Antibody Fv design against a bacterial ABM domain-containing protein

Target sequence: MFGRVGIIKHTGDTDEILKILRSKEDLFQSADGLISVTYIKISDSEFLGLSQWETKQDMENAASLVQEIMSNFMDKIAEPPMFKEGEIGYQFKK

Starting antibody, numbered sequentially along each chain: VH: QVQLVQSGAEVKKPGSSVKVSCKASGGIFWLYSISWVRQAPGQGLEWMGGIYPFFGLTNYAQKFQGRVTITADESSAYMELSSLRSEDTAVYYCATDPIYPSSGAFGYWGQGTLVTVSS VL: DIQMTQSPSTLSASVGDRVTITCRASQNKYRYRAWYQQKPGKAPNLLIYKASILHTGVPSRFSGSGSGTEFTLTISSLQPDDLATYYCQQHRGTVTFGQGTKVEVK

Predicted starting complex, target first:
Amino acid sequence: MFGRVGIIKHTGDTDEILKILRSKEDLFQSADGLISVTYIKISDSEFLGLSQWETKQDMENAASLVQEIMSNFMDKIAEPPMFKEGEIGYQFKK
Amino acid sequence: QVQLVQSGAEVKKPGSSVKVSCKASGGIFWLYSISWVRQAPGQGLEWMGGIYPFFGLTNYAQKFQGRVTITADESSAYMELSSLRSEDTAVYYCATDPIYPSSGAFGYWGQGTLVTVSS
Amino acid sequence: DIQMTQSPSTLSASVGDRVTITCRASQNKYRYRAWYQQKPGKAPNLLIYKASILHTGVPSRFSGSGSGTEFTLTISSLQPDDLATYYCQQHRGTVTFGQGTKVEVK
């Protein structure tokens, strides 16, 4: 399993961006190998995204789909996001 | 408006590599993707892969996996094709998706770079 | 891999004719469909995106339609300037083009 985290700073409104992301569930469902995506509101102008994939290749194959989802607010992004990725070493679900 | 300007024509021997550049101007480069599409003489269009600088991601067509490398810097994308053969003789285009929030279409194309592979 | 088949491969028509080019996908998994026009020695130009929306500056005689595995490009009244090769495209993670349709004007 492979994970990717990014922190997004923007000039818009985080609650409005999260509404847009919720409206794209069909796109998330169509992403082969996607296990989960989680968004955390950090502030009105900043949020964190965490995605989990069956393989790194599945994540790379989804690049254009991720761009389609994010294109709905990319013009509001204040600076290039910082992304980190790696193998998922441990996950616990209660 | 985005403008894409590619490097000049190249003549290569079989077994060598070629690296074609695509300089993008206009807009904010890290916000858009660059794809590479080739066309052999008298043939159709063939997508090779793309780079998504915003996400730090690349994706390749299965046919080219292992032979193609697509990279980018602040204003340019690069496509390197290794282990060249005569059937790699083609015009190589860079192209980008100009239409938010749509996409997958290529509204802007570079002028093309002819790569000739001959012994 | 998903394959795209255009028909016809070549067509010849008179000015004013209605022309239809069909593209069939081997699977109904693509989200986006586009059409391109390419003139000899030039890069392709986008005509239609999202199956039916005209790109800016494209004449209204061009239209796109279709769903599922089949979609079409229609030129309602062929003009001399429409002499070109036309390509369909699908996109879902990867991009696939049809093999092209060469349109000749009589």

All structures and binding outcomes here are computed predictions, not measurements.

1. What does heavy-chain Tyr100His do, given that this CDR-H3 tyrosine rests against target Ser71 and Met74? Result: Predicted binding is essentially unchanged, and the starting antibody remains the working design. The histidine makes no consistent contact, and light-chain Gly93 loses its backbone hydrogen bond to target Ser64. Gains elsewhere may compensate: heavy-chain Asn59 hydrogen-bonds to target Asn61, and heavy-chain Ser102 meets target Glu68.

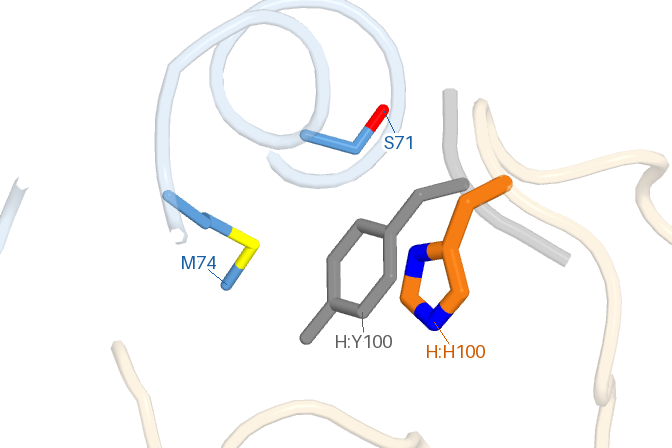
Heavy-chain Tyr100His, with the old side chain in gray, the new one in orange, and target Ser71 and Met74 in blue. The close-ups each come from a single predicted structure, whose polar contacts are dashed; the text goes by what most predictions agree on, which may be fewer bonds.

2. Heavy-chain Leu57, in CDR-H2, lies against target Arg4 and Ala63. How does Leu57Asp fare? Result: The design ranks far worse and is set aside. No reliable bound structure emerges, so the cause is uncertain. Although aspartate could in principle pair with arginine, losing leucine's nonpolar surface and partly burying a charge probably costs more.

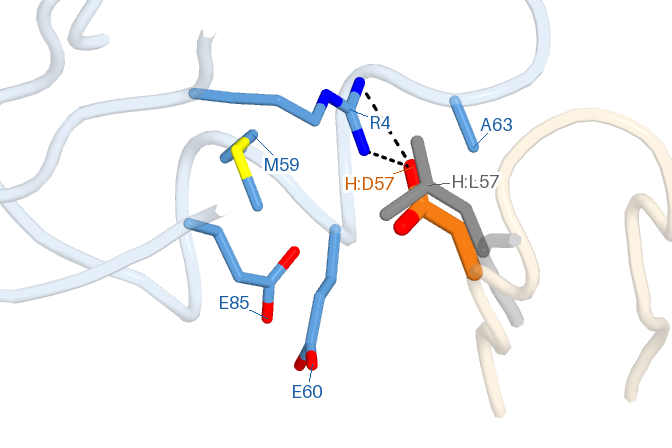
Heavy-chain Leu57Asp with target Arg4, Glu60 and Ala63.

3. Heavy-chain Ser102, in CDR-H3, has no lasting contact with the target. What comes of enlarging it with Ser102Leu? Result: The predicted effect is neutral, and serine stays. Leucine reaches target Gln67 and Glu68, but a nonpolar group may gain little from touching such polar residues.

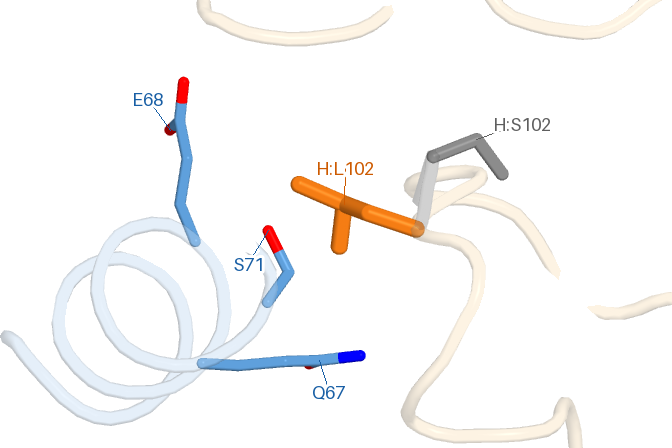
Heavy-chain Ser102Leu with target Gln67, Glu68 and Ser71, the old binder overlaid on the new pose.

4. What if Leu57Trp puts a large aromatic ring where heavy-chain Leu57 meets target Arg4 and Ala63? Result: Predicted binding is far weaker, and the change is dropped. The antibody cannot be placed on the target with confidence. Tryptophan is largely nonpolar, like leucine, so its bulk or shape is the likely problem.

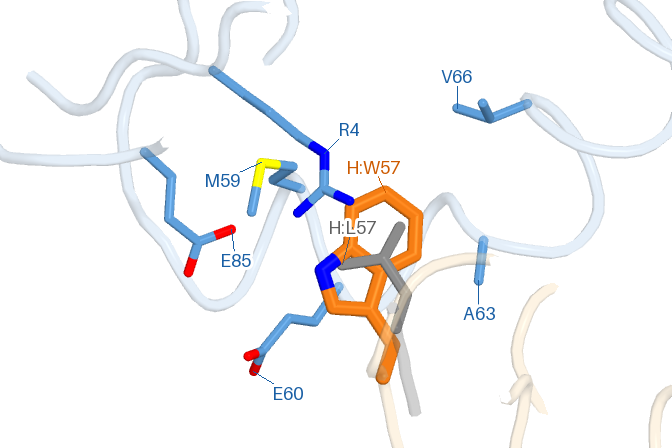
Heavy-chain Leu57Trp with target Arg4, Met59, Ala63 and Val66.

5. Heavy-chain Phe54, in CDR-H2, sits against target Met74, Ile77 and Pro81. What is the effect of Phe54Val? Result: The design is expected to be a weaker binder, so phenylalanine stays. Valine touches only target Pro81, and light-chain Arg92 loses its hydrogen bond to the backbone of target Ser30. Valine seems too short to cover this hydrophobic patch.

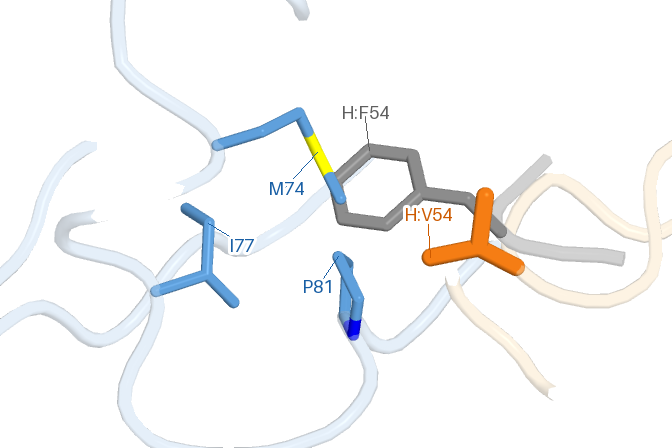
Heavy-chain Phe54Val with target Met74, Ile77 and Pro81.

6. Light-chain Arg92, in CDR-L3, forms a salt bridge with target Asp32 and a hydrogen bond to the backbone of target Ser30. How does Arg92Tyr compare? Result: It ranks about level with the working design and is not kept. Tyrosine preserves the hydrogen bond, while light-chain Lys29 takes over the salt bridge, which may explain the tolerance. Light-chain Arg31 also gains packing against target Glu68, and light-chain Gly93 loses its backbone bond to target Ser64.

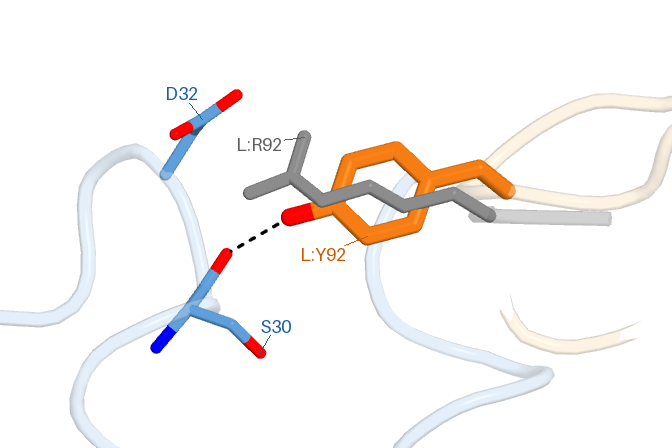
Light-chain Arg92Tyr with target Ser30 and Asp32.

7. What happens when Leu57Arg swaps heavy-chain Leu57, which touches target Arg4 and Ala63, for a long, positively charged residue? Result: The predicted effect is strongly negative, and leucine is retained. The modelled complex is too uncertain to show contacts. Repulsion from target Arg4 is possible, but together with aspartate and tryptophan, this suggests a need for a nonpolar side chain of moderate size.

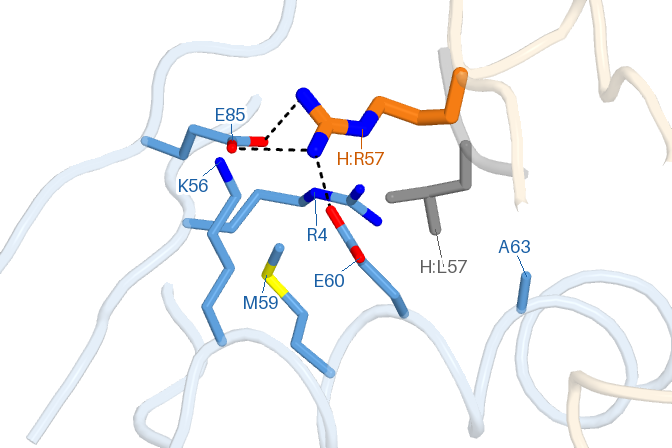
Heavy-chain Leu57Arg with target Arg4, Glu60, Ala63 and Glu85.

8. The ring of heavy-chain Tyr52, in CDR-H2, lies along a target helix at Ala63, Ser64 and Gln67. What does Tyr52Glu do? Result: Predicted binding is greatly reduced, and the change is discarded. There is no dependable structure to inspect, but a flexible, charged side chain is plausibly a poor substitute for a broad ring against the helix.

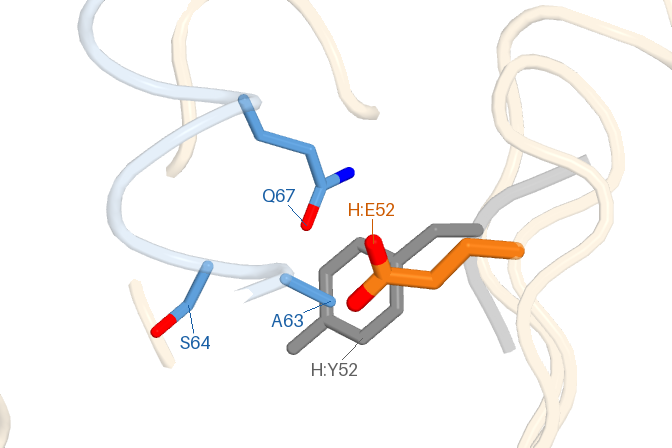
Heavy-chain Tyr52Glu with target Ala63, Ser64 and Gln67.

9. Heavy-chain Phe54 contacts target Met74, Ile77 and Pro81, while heavy-chain Leu31 (CDR-H1) and Ser102 have no regular partners. How does Leu31Val/Phe54Tyr/Ser102Arg fare? Result: It ranks far worse and is not adopted. No trustworthy binding arrangement is predicted. Tyrosine's hydroxyl may suit the hydrophobic patch poorly, but none of the changes can be blamed individually.

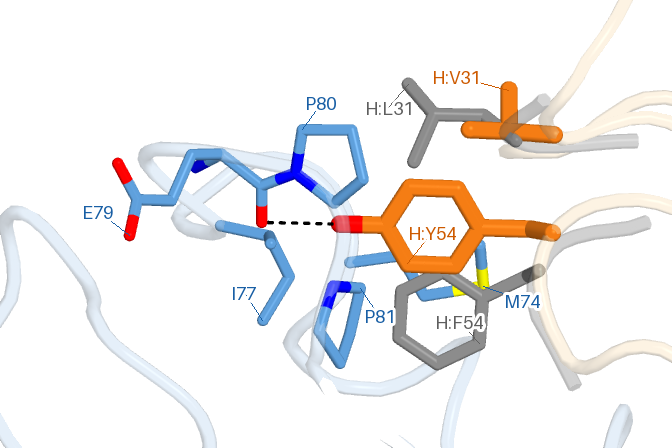
Heavy-chain Leu31Val/Phe54Tyr with target Met74, Ile77, Pro80 and Pro81.

10. Heavy-chain Phe55, in CDR-H2, touches target Val66, Gln67, Met70 and Phe83, and its backbone hydrogen-bonds to target Arg4. What follows from Phe55Leu? Result: Predicted binding is stronger, and this becomes the working design. Leucine keeps the backbone bond and the contacts with target Val66 and Gln67, trading Met70 and Phe83 for Ala63. Heavy-chain Phe54 now reaches target Met70, the backbone of heavy-chain Leu31 bonds to target Gln67, and heavy-chain Ser102 touches target Glu68. The smaller side chain may let neighboring loops settle closer to the helix.

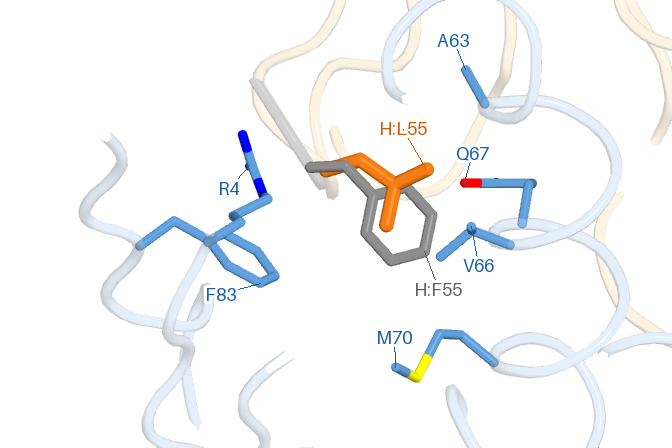
Heavy-chain Phe55Leu with target Arg4, Ala63, Val66, Gln67, Met70 and Phe83.

11. Heavy-chain Gly56 (CDR-H2) only grazes target Arg4, heavy-chain Leu57 rests on target Arg4 and Ala63, and the backbone of light-chain Gly93 (CDR-L3) bonds to target Ser64. What about heavy-chain Gly56Gln/Leu57Ile with light-chain Gly93Ser? Result: The design ranks better, and all three changes carry forward. Heavy-chain Gln56 hydrogen-bonds through its backbone to target Arg4, bonds to the backbone of target Pro81, and lies against target Phe83. Heavy-chain Ile57 keeps leucine's partners and adds target Glu60, against which heavy-chain Asn59 stops packing. Light-chain Ser93 touches target Asn61, while light-chain His91 and Arg92 take over hydrogen bonding to target Ser64. The broader contact probably helps, though the credit cannot be divided.

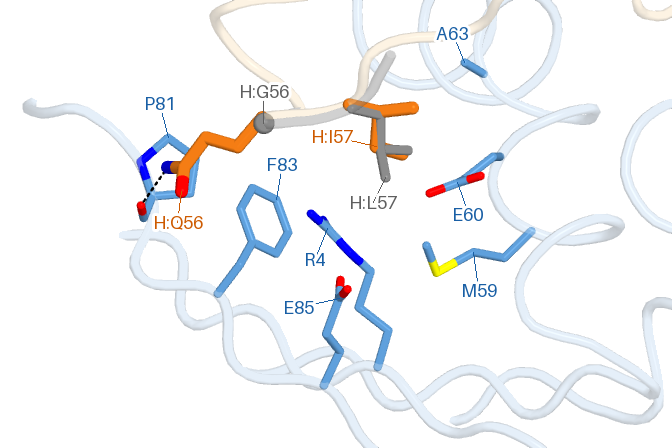
Heavy-chain Gly56Gln/Leu57Ile with target Arg4, Glu60, Ala63, Pro81 and Phe83.

12. Heavy-chain Tyr52 and Leu55 together cover target Ala63, Ser64, Val66 and Gln67, while heavy-chain Asn59 (CDR-H2) skims target Gln57, Glu60 and Asn61. What does Tyr52Ser/Leu55Ile/Asn59Ala do? Result: A far weaker binder is expected, and the working design stands. Heavy-chain Ser52 and Ala59 hardly reach the target, although Ile55 keeps leucine's contacts and adds target Met70. Heavy-chain Trp30 loses contact with target Ile77, and heavy-chain Ser102 loses its backbone bond to target Ser71. Removing the tyrosine ring is a likely contributor, given design 8, but is not isolated here.

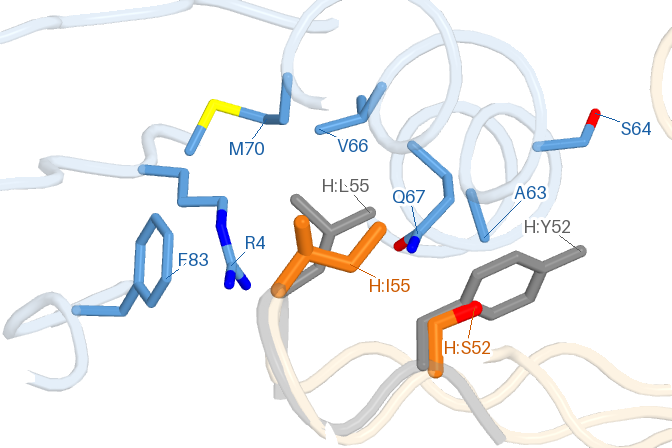
Heavy-chain Tyr52Ser/Leu55Ile with target Ala63, Ser64, Val66, Gln67 and Met70.

13. Heavy-chain Tyr52 and Leu55 share target Ala63 and Gln67, and heavy-chain Tyr100 now hydrogen-bonds to target Asp75 and the backbone of target Ser71. How does Tyr52Leu/Leu55Phe/Tyr100Lys compare? Result: Predicted binding is much weaker, and none of the changes is kept. Heavy-chain Leu52 misses target Ser64, heavy-chain Phe55 shifts toward target Met70, Met74 and Phe83, and heavy-chain Lys100 touches target Ser71 without tyrosine's hydrogen bonds. Heavy-chain Gln56 also loses its hydrogen bonds. A disturbed CDR-H2 fit may outweigh new contacts from heavy-chain Ser33 and Ser102 to target Gln67.

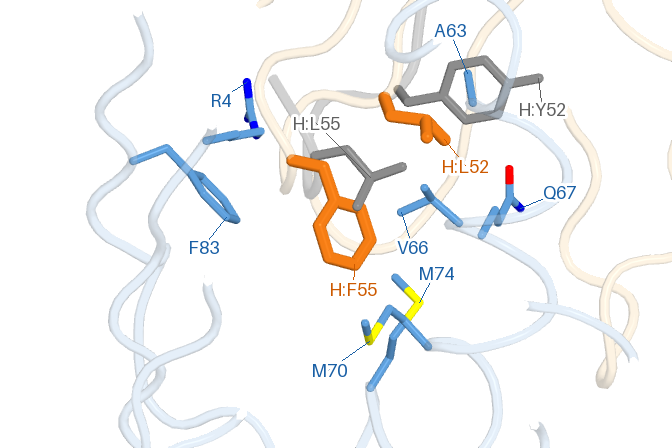
Heavy-chain Tyr52Leu/Leu55Phe with target Ala63, Gln67, Met70, Met74 and Phe83.

14. Heavy-chain Ser33, in CDR-H1, only brushes target Gln67. What is the effect of Ser33Met? Result: Predicted binding is improved, and methionine joins the working design. It too scarcely meets target Gln67, so its own contacts do not explain the gain. The effect may be indirect: heavy-chain Asn59 bonds to the backbone of target Glu60, heavy-chain Ser102 touches target Gln67, and light-chain Arg31 forms a salt bridge with target Glu68. Hydrogen bonds from heavy-chain Tyr100 to target Ser71 and from light-chain His91 to target Ser64 disappear.

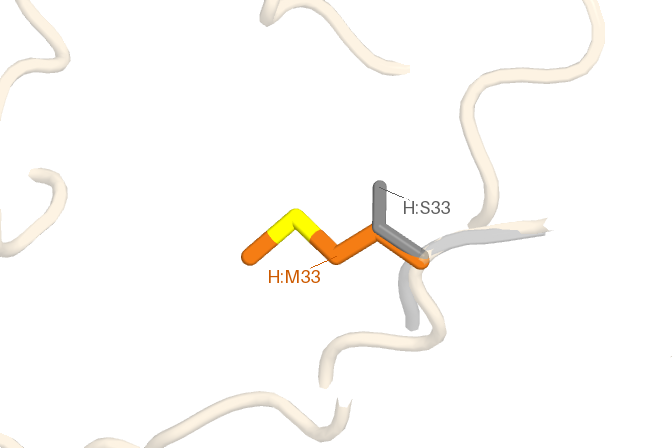
Heavy-chain Ser33Met, with no target residue near enough to be drawn.

15. Heavy-chain Leu55 contacts target Ala63, Val66 and Gln67; heavy-chain Ser102 meets target Gln67, Glu68 and Ser71; and light-chain Arg92 engages target Ser30, Asp32 and Ser64. What comes of heavy-chain Leu55Asp/Ser102Phe with light-chain Arg92Tyr? Result: The design ranks far worse and is dropped. Heavy-chain Asp55 leaves the helix for target Phe83, and heavy-chain Gln56 loses target Pro81 and Phe83. Heavy-chain Phe102 gains target Ser64 but loses the bond to Ser71, while light-chain Tyr92 offers target Asp32 a hydrogen bond instead of a salt bridge. Since Arg92Tyr alone is neutral in design 6, charge at the nonpolar heavy-chain position 55 is a plausible, unproven cause.

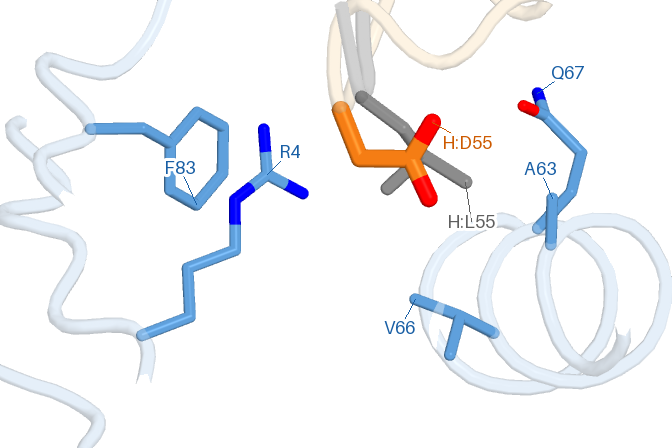
Heavy-chain Leu55Asp with target Arg4, Ala63, Val66, Gln67 and Phe83.

16. Heavy-chain Gln56 engages target Pro81 and Phe83, light-chain His91 (CDR-L3) rests on target Ser64, and light-chain Arg92 bonds with target Ser30, Asp32 and Ser64. What happens with heavy-chain Gln56Asp and light-chain His91Tyr/Arg92Asp? Result: The predicted effect is strongly negative, and the working design is retained. Light-chain Tyr91 still touches target Ser64, but heavy-chain Asp56 and light-chain Asp92 make only backbone bonds, to target Arg4 and Ser64 respectively. Light-chain Lys50 also loses its salt bridge with target Glu68. Lost side-chain contacts and repulsion from target Asp32 may both contribute.

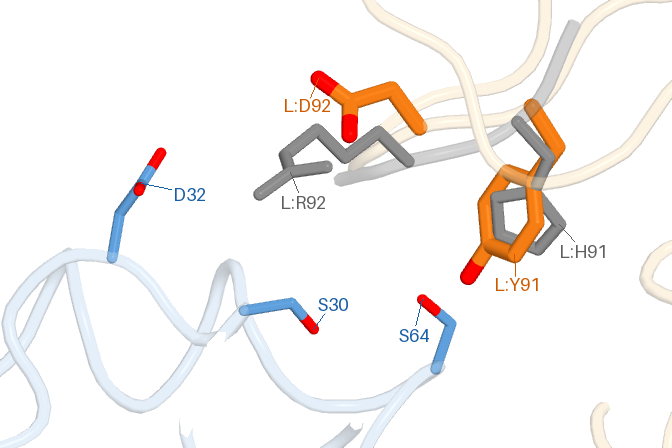
Light-chain His91Tyr/Arg92Asp with target Ser30, Asp32 and Ser64.

The best overall is design 14, which combines heavy-chain Ser33Met/Phe55Leu/Gly56Gln/Leu57Ile with light-chain Gly93Ser. It ranks far better than the starting antibody, and its interface is predicted with confidence.

Final antibody: VH: QVQLVQSGAEVKKPGSSVKVSCKASGGIFWLYMISWVRQAPGQGLEWMGGIYPFLQITNYAQKFQGRVTITADESSAYMELSSLRSEDTAVYYCATDPIYPSSGAFGYWGQGTLVTVSS VL: DIQMTQSPSTLSASVGDRVTITCRASQNKYRYRAWYQQKPGKAPNLLIYKASILHTGVPSRFSGSGSGTEFTLTISSLQPDDLATYYCQQHRSTVTFGQGTKVEVK

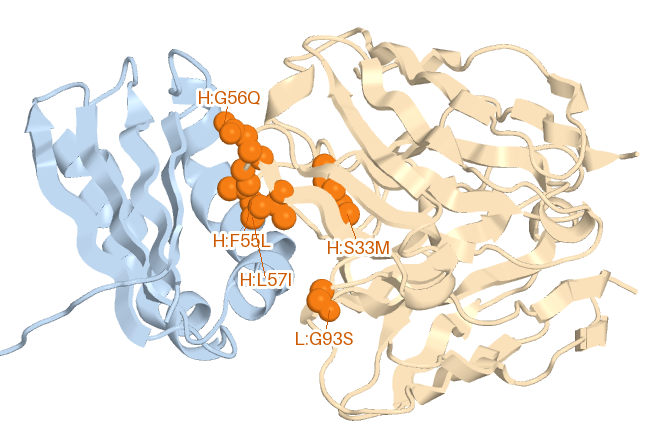
The whole final complex, with the target in pale blue, the binder in pale orange, and side chains that differ from the start as orange spheres.

The predictions favor a binder centered on CDR-H2, fitted against the target helix around Ala63 to Met70 and the neighboring Arg4, Pro81 and Phe83. In the heavy chain, they favor a tyrosine ring at 52 along the helix, phenylalanine at 54 over target Met70, Met74, Ile77 and Pro81, and medium-sized aliphatic residues at 55 and 57. Heavy-chain Met33 appears to help indirectly, while heavy-chain Gln56 and Ile57 and light-chain Ser93 are supported only as a group.

Beside this core, the favored design pairs light-chain Arg31 and Lys50 with target Glu68, and light-chain Arg92 with target Asp32. Light-chain position 92 and heavy-chain positions 100 and 102 each tolerate the lone substitution tried, without predicted gain. The predictions argue against charge or great bulk at heavy-chain 57, a small residue at heavy-chain 54, and loss of the ring at heavy-chain 52. On the less direct evidence of combined changes, they also disfavor aspartate at heavy-chain 55 or 56 or at light-chain 92.